Reading the edits to a minibinder for holo-[acyl-carrier-protein] synthase

The target is holo-[acyl-carrier-protein] synthase from Lentisphaerota.

Target sequence: MIIGTGIDIVELERFRRSIERYGKHFLDHVFSAEEQARAPASDIGRLNYFAGRWAAKEAVAKVLGTGICAQCAWTDIVLCNRQCGKPVVELYGSGAETARALGIVRIHVSISHERNYACAVAIGEGV

Starting binder sequence: SIDYRKSELILLEYLFDRTEAWLERNGKDDSEEEKSARLDELISEFMGLDPDEAVKAVDELNKQ

Predicted structure:
Amino acid sequence: MIIGTGIDIVELERFRRSIERYGKHFLDHVFSAEEQARAPASDIGRLNYFAGRWAAKEAVAKVLGTGICAQCAWTDIVLCNRQCGKPVVELYGSGAETARALGIVRIHVSISHERNYACAVAIGEGV
Amino acid sequence: SIDYRKSELILLEYLFDRTEAWLERNGKDDSEEEKSARLDELISEFMGLDPDEAVKAVDELNKQ
Repeated sequence: MIIGTGIDIVELERFRRSIERYGKHFLDHVFSAEEQARAPASDIGRLNYFAGRWAAKEAVAKVLGTGICAQCAWTDIVLCNRQCGKPVVELYGSGAETARALGIVRIHVSISHERNYACAVAIGEGV
Repeated sequence: SIDYRKSELILLEYLFDRTEAWLERNGKDDSEEEKSARLDELISEFMGLDPDEAVKAVDELNKQ
């Protein structure tokens, strides 16, 4: 059963300027150390990686209906990859509790990129 | 002004900008390490609030 859906799109140049302006402080508040360590080395690869995962976290927050707040922090939403490179969402802390309260047993995500944009969709699946 | 309700990125940038402005005025005797730690602490506090409350809190901070 589908409990909720979310979608987000972010302009890469807009996102790049935020990273340049606020630096590691910005990254630390949004991404775990593990997520940051897995970023590609190249500038464009790194930008696409973070922008796509930002869009995915925004989409997940919309599935939960909370946005980013006390019930779901940025770092409660962690994206990792399966061996095929497919992004997988894991929820922690208050984010995990919120998902459970909604009856969500799994969250699916897909991330897509274009030259100027990254976007993500999230689907909250219940029993 | 920018509608923070439409984008979490815009909200986060606003919180950073306003907090940095406050730290420049009120932390000029602090080391860069102290200001950095203070910034992270304040941003974490604001991000724990609903968006409208966070904007209100950082704006109240900046009235000083």

All structures and outcomes here come from computation, and none has been measured in an experiment.

Q: In the binder's second helix, Ile43 rests against target His29. After I43A, how well does this binder bind?

A: Probably less well than before, so the starting design remains the incumbent, the best so far. The mutant cannot be placed reliably on the target. Alanine is likely too short to cover the histidine ring.

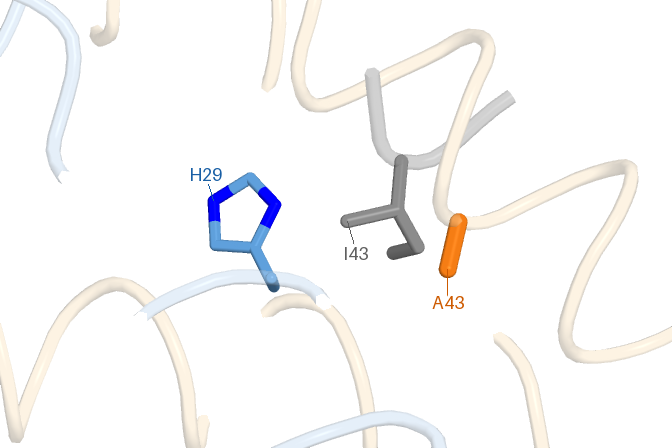
I43A is shown beside target His29, with the old side chain gray, the new one orange and target residues blue. These views use one predicted model apiece and draw its polar contacts as dashes; the text follows the consensus of the predictions, so the two can differ.

Q: Binder Ile10 grazes target Arg14, and binder Met47 lies against target Trp74. Does the mutant with I10M and M47Q hold onto the target as well as the incumbent?

A: Yes, about as well, by prediction, and neither edit is kept. Binder Met10 stays peripheral, while Gln47 hydrogen-bonds to target His29, perhaps offsetting the lost tryptophan contact.

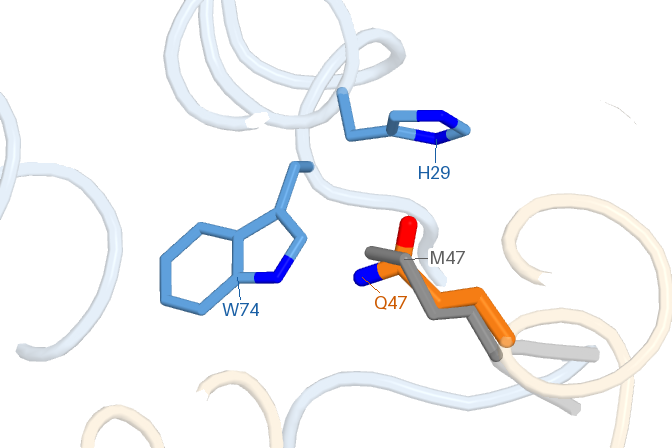
M47Q is shown with target His29 and Trp74.

Q: In the binder's first helix, Leu12 sits against target Phe26 and Trp54, while Ile10 skims target Arg14. What's the binding outcome of I10A with L12I?

A: A predicted improvement, making this mutant the incumbent. Binder Ile12 keeps both aromatic partners and adds target Trp74, Ala10 remains marginal, and Glu13 loses a backbone hydrogen bond to target Tyr22. Isoleucine's branching may fit the aromatic cluster better, though neither edit is tested alone.

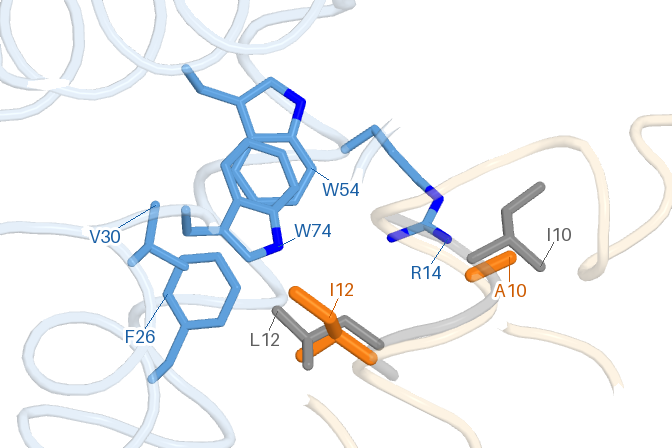
L12I and I10A are shown with target Arg14, Phe26, Val30, Trp54 and Trp74.

Q: Binder Met47 now touches target His29 and Trp74, and binder Gly48 brushes target Ala70. How do M47R and G48L alter the interaction?

A: The modelled interaction is diminished, and the edits are dropped. No dependable arrangement emerges. Arginine may suit the rings less than methionine does, or leucine may crowd a spot that had no side chain.

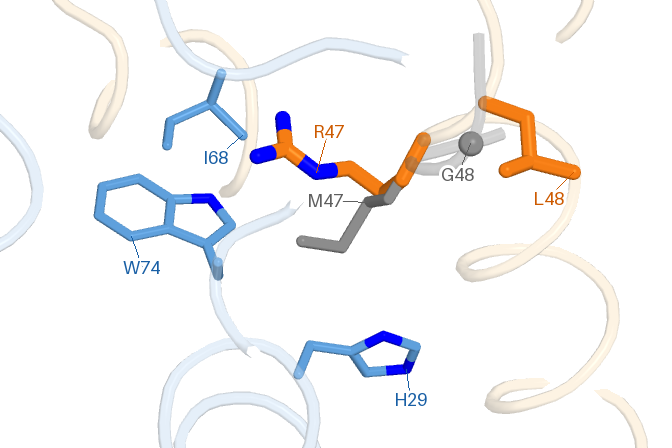
M47R and G48L are shown with target His29, Ile68 and Trp74.

Q: Binder Asp17 forms a salt bridge with target Arg21 and both touches and hydrogen-bonds to target Tyr22. Asp50, in a binder loop, grazes target Cys69 and Ala70. After D17T and D50E, how well does the binder bind?

A: Probably less well, so the incumbent stays. The mutant's placement is uncertain. Threonine lacks the charge to pair with arginine, a plausible cost, but the loop edit could also contribute.

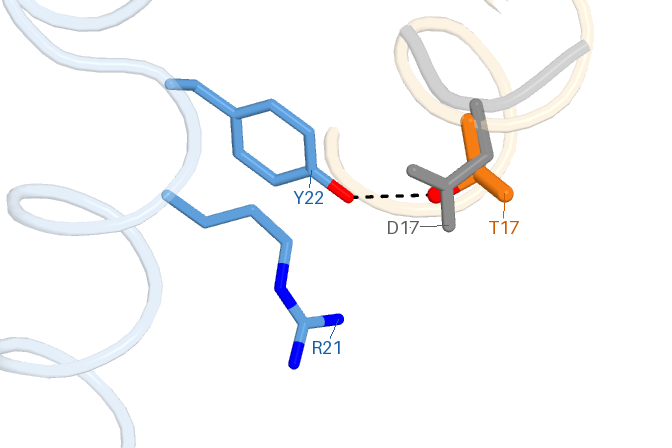
D17T is shown with target Arg21 and Tyr22.

Q: Binder Asp17 and Glu20, a helical turn apart, both pair with target Arg21. With D17N and E20V, does the binder hold on as well as before?

A: No, it is predicted to hold on far less well, and both edits are discarded. Without a trustworthy structure, one can only infer that removing both acids deprives target Arg21 of its partners.

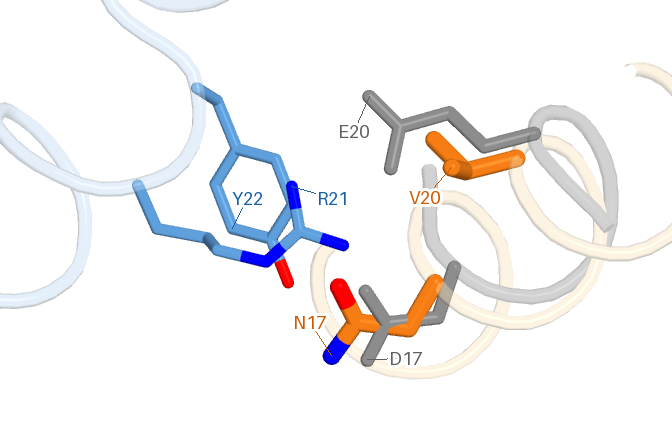
D17N and E20V are overlaid on the incumbent's pose beside target Arg21 and Tyr22.

Q: What's the binding outcome of D17P with E20F, which replace the same two partners of target Arg21?

A: A large predicted reduction, leaving the incumbent in place. The mutant finds no convincing position. Both charges are again gone, and proline may also distort the first helix.

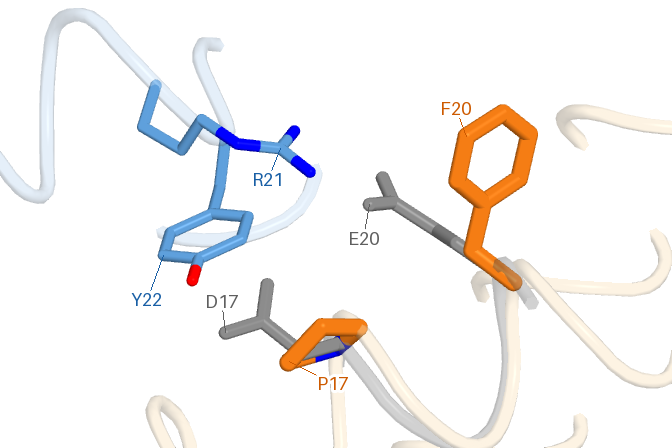
D17P and E20F are overlaid on the incumbent's pose beside target Arg21 and Tyr22.

Q: Glu8, early in the binder's first helix, lies among target Trp54, Glu58, Ile68 and Trp74. How does E8N alter the interaction?

A: The computed interaction is greatly enhanced, and this mutant becomes the incumbent. Binder Asn8 touches both tryptophans and hydrogen-bonds to target Glu58. The neutral amide probably replaces repulsion between two nearby acids with a favorable polar contact.

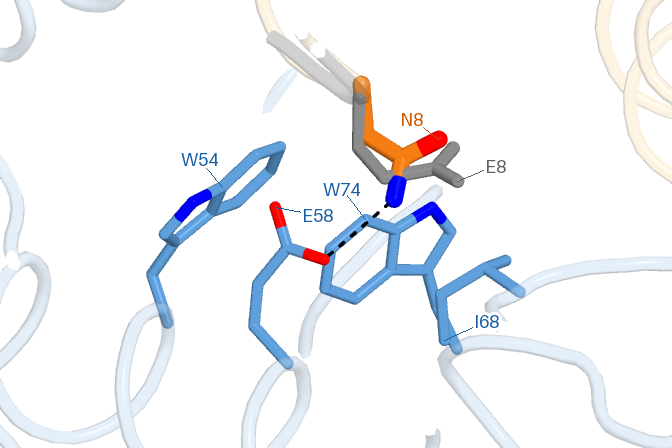
E8N is shown with target Trp54, Glu58, Ile68 and Trp74.

Q: Binder Leu9 nestles among target Arg14, Phe15, Phe26 and Trp54, and binder Ile12 meets target Phe26, Trp54 and Trp74. After L9K and I12Y, how well does the binder bind?

A: Probably far less well, and neither edit survives. No reliable complex is obtained. Lysine would bring a charge into a largely nonpolar patch beside an arginine, and tyrosine may be too bulky. Either could explain the loss.

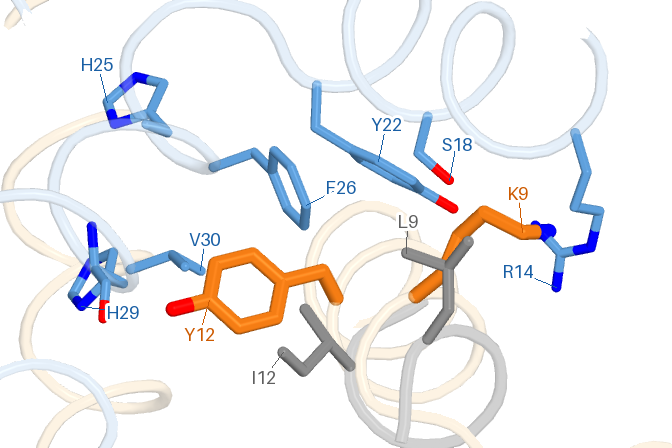
L9K and I12Y are overlaid on the incumbent's pose near target Arg14, Ser18, Tyr22, His25, Phe26, His29 and Val30.

Q: Binder Glu13 forms a salt bridge with target Arg14, hydrogen-bonds to target Ser18 and leans on target Tyr22. Does the E13Y mutant hold on as well as before?

A: No, it is expected to hold on far less well, and it is set aside. Its contacts cannot be read with confidence, but a large neutral ring probably fits this polar site poorly.

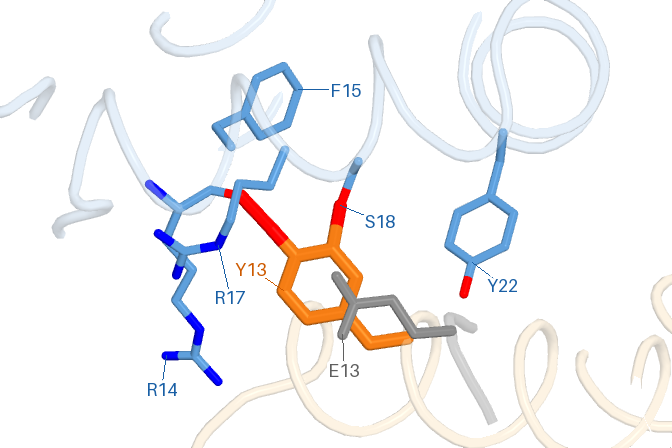
E13Y is shown with target Arg14, Phe15, Arg17, Ser18 and Tyr22.

Q: Ser7, in the loop before the binder's first helix, has no lasting contact with the target. What's the binding outcome of S7D?

A: A predicted improvement, and the edit joins the incumbent. Binder Asp7 forms a salt bridge with target Arg14, while binder Glu13 gives up its own and Asp17 stops resting on target Tyr22. Position 7 may simply present a charge to that arginine more favorably.

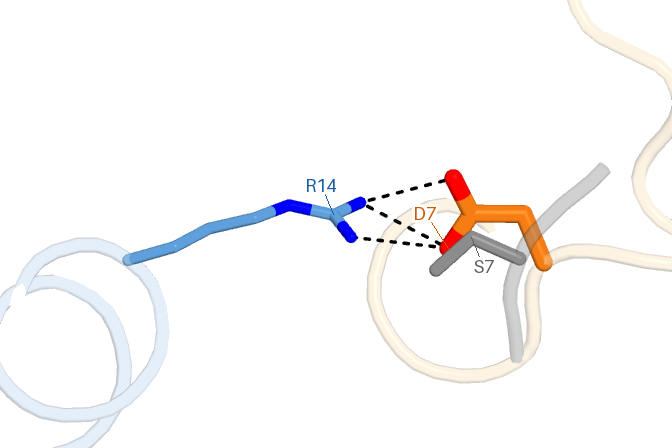
S7D is shown with target Arg14.

Q: Binder Asn8 hydrogen-bonds to target Glu58 and touches target Trp54, Ile68 and Trp74. How does N8P alter the interaction?

A: The predicted interaction is diminished, so asparagine stays. Binder Pro8 still meets target Trp54, Glu58 and Trp74 but loses Ile68. Proline cannot donate a hydrogen bond, which likely accounts for some of the decline.

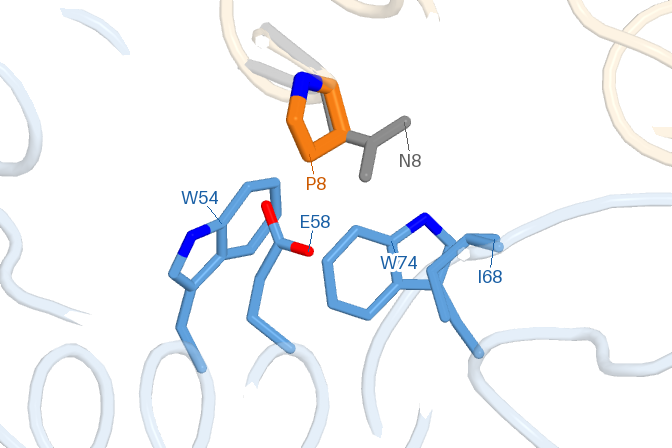
N8P is shown with target Trp54, Glu58, Ile68 and Trp74.

Q: Binder Asn8 bonds to target Glu58, while binder Glu20 pairs with target Arg21 and touches target Tyr22. After N8H and E20I, how well does the binder bind?

A: Probably about as well as before, and the incumbent is retained. Binder His8 preserves asparagine's contacts, including the hydrogen bond. Binder Ile20 keeps the tyrosine contact without the salt bridge. Both edits seem tolerated, though opposing effects could cancel.

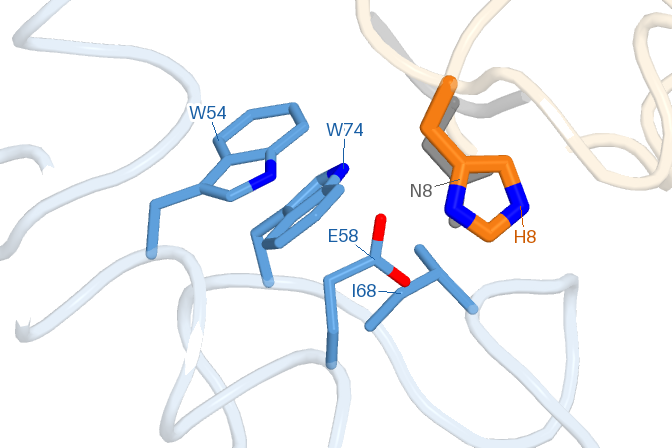
N8H is shown with target Trp54, Glu58, Ile68 and Trp74.

Q: Binder Asp7 pairs with target Arg14, next to the bond from binder Asn8 to target Glu58. Does the mutant with D7W and N8Y hold on as well as the incumbent?

A: No, its modelled hold is far weaker, and it is dropped. Binder Trp7 finds no steady partner. Binder Tyr8 keeps the same neighbors but hydrogen-bonds to the backbone of target Ile68 instead of Glu58. Elsewhere, binder Glu13 regains its bridge to target Arg14, and binder Asp40 loses its bond to target His29. The lost polar pairings probably outweigh their replacements.

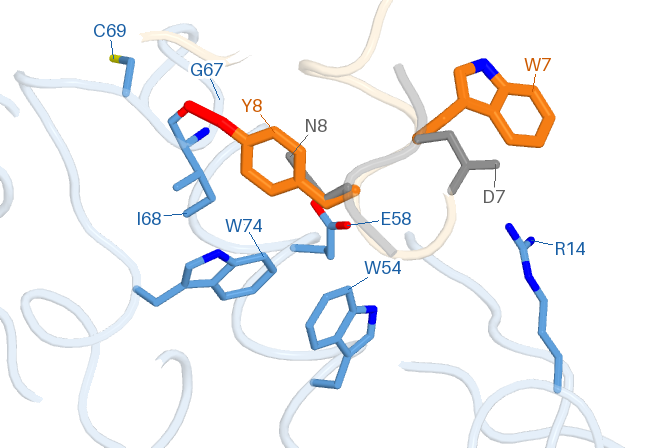
N8Y and D7W are shown with target Arg14, Trp54, Glu58, Gly67, Ile68, Cys69 and Trp74.

Q: Binder Asn8 donates its hydrogen bond to target Glu58, and binder Gly48 just reaches target Ala70. What's the binding outcome of N8K with G48A?

A: A computed reduction, so neither is kept. Despite its opposite charge, binder Lys8 only lies against target Glu58 and the two tryptophans, with no salt bridge or hydrogen bond. Binder Ala48 stays marginal. The missing bond is a likely cause, though the edits are not separated.

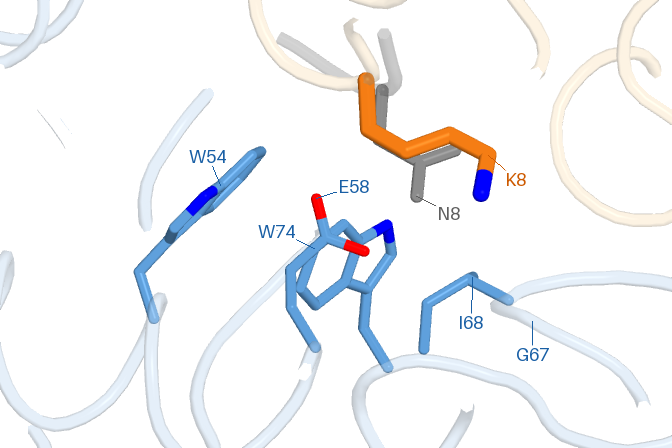
N8K is shown with target Trp54, Glu58, Gly67, Ile68 and Trp74.

Q: Binder Glu20 bridges to target Arg21 and rests on target Tyr22. How does E20F alone alter the interaction?

A: It leaves the predicted interaction essentially unaltered, and the incumbent stands. Binder Phe20 loses the bridge but touches the tyrosine, as binder Asp17 now does again. This charge appears dispensable here, suggesting that the earlier loss with D17P and E20F owed more to proline or to removing both acids.

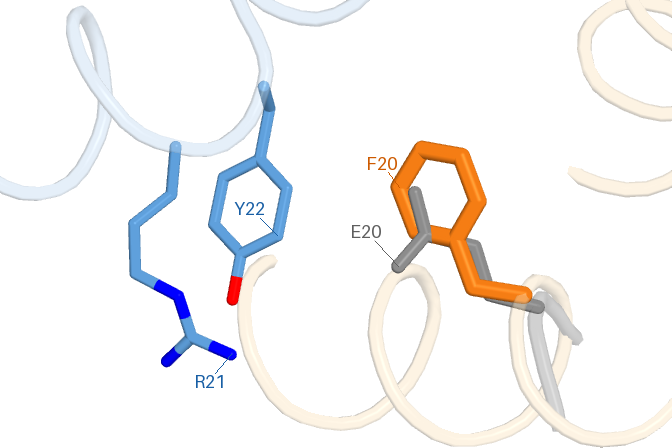
E20F is shown with target Arg21 and Tyr22.

Q: Phe16, in the binder's first helix, sits against target Tyr22, His25 and Phe26, while Asp30, in a binder loop, has no regular target partner. After F16L and D30M, how well does the binder bind?

A: Probably better than before, and this mutant becomes the incumbent. Binder Leu16 keeps the same neighbors, Met30 makes no steady contact, and Asp17 loses its hydrogen bond to target Tyr22. These contacts do not explain the gain, and neither edit can take sole credit.

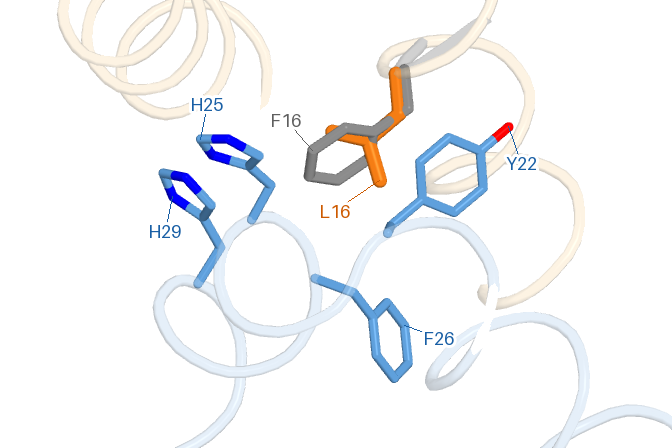
F16L is shown with target Tyr22, His25, Phe26 and His29.

The best design overall carries S7D, E8N, I10A, L12I, F16L and D30M. Its complex is modelled with confidence, and it is predicted to bind far better than the start.

Final binder sequence: SIDYRKDNLALIEYLLDRTEAWLERNGKDMSEEEKSARLDELISEFMGLDPDEAVKAVDELNKQ

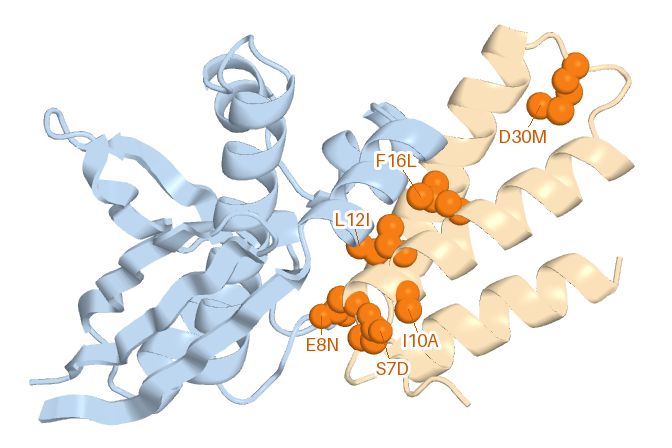
The whole final complex is shown with the target pale blue, the binder pale orange and the side chains that differ from the start as orange spheres.

For this target, the predictions favor an aliphatic stripe along the binder's first helix, with Leu9, Ile12 and Leu16 covering the target's aromatic residues. Beside it, they favor an acid at binder position 7 for target Arg14 and a compact hydrogen-bond donor at position 8, asparagine or perhaps histidine, for target Glu58. They also favor keeping binder Glu13 by target Ser18 and Tyr22. On the second helix, the nonpolar binder residues Ile43 and Met47 cover target His29, with Met47 also reaching target Trp74, while binder Ser36, Asp40 and Ser44 supply hydrogen bonds to the target's His25 and His29.

Binder position 20 tolerates a nonpolar side chain. Every mutant replacing binder Asp17 fares worse, although each carries a second edit and the final model shows no salt bridge to target Arg21. The predictions argue against glutamate or proline at binder position 8, tyrosine at 13 and alanine at 43. On the weaker evidence of paired edits, they also discourage tryptophan at 7, lysine or tyrosine at 8, positive charge at 9 or 47, and added bulk at 12 or 48.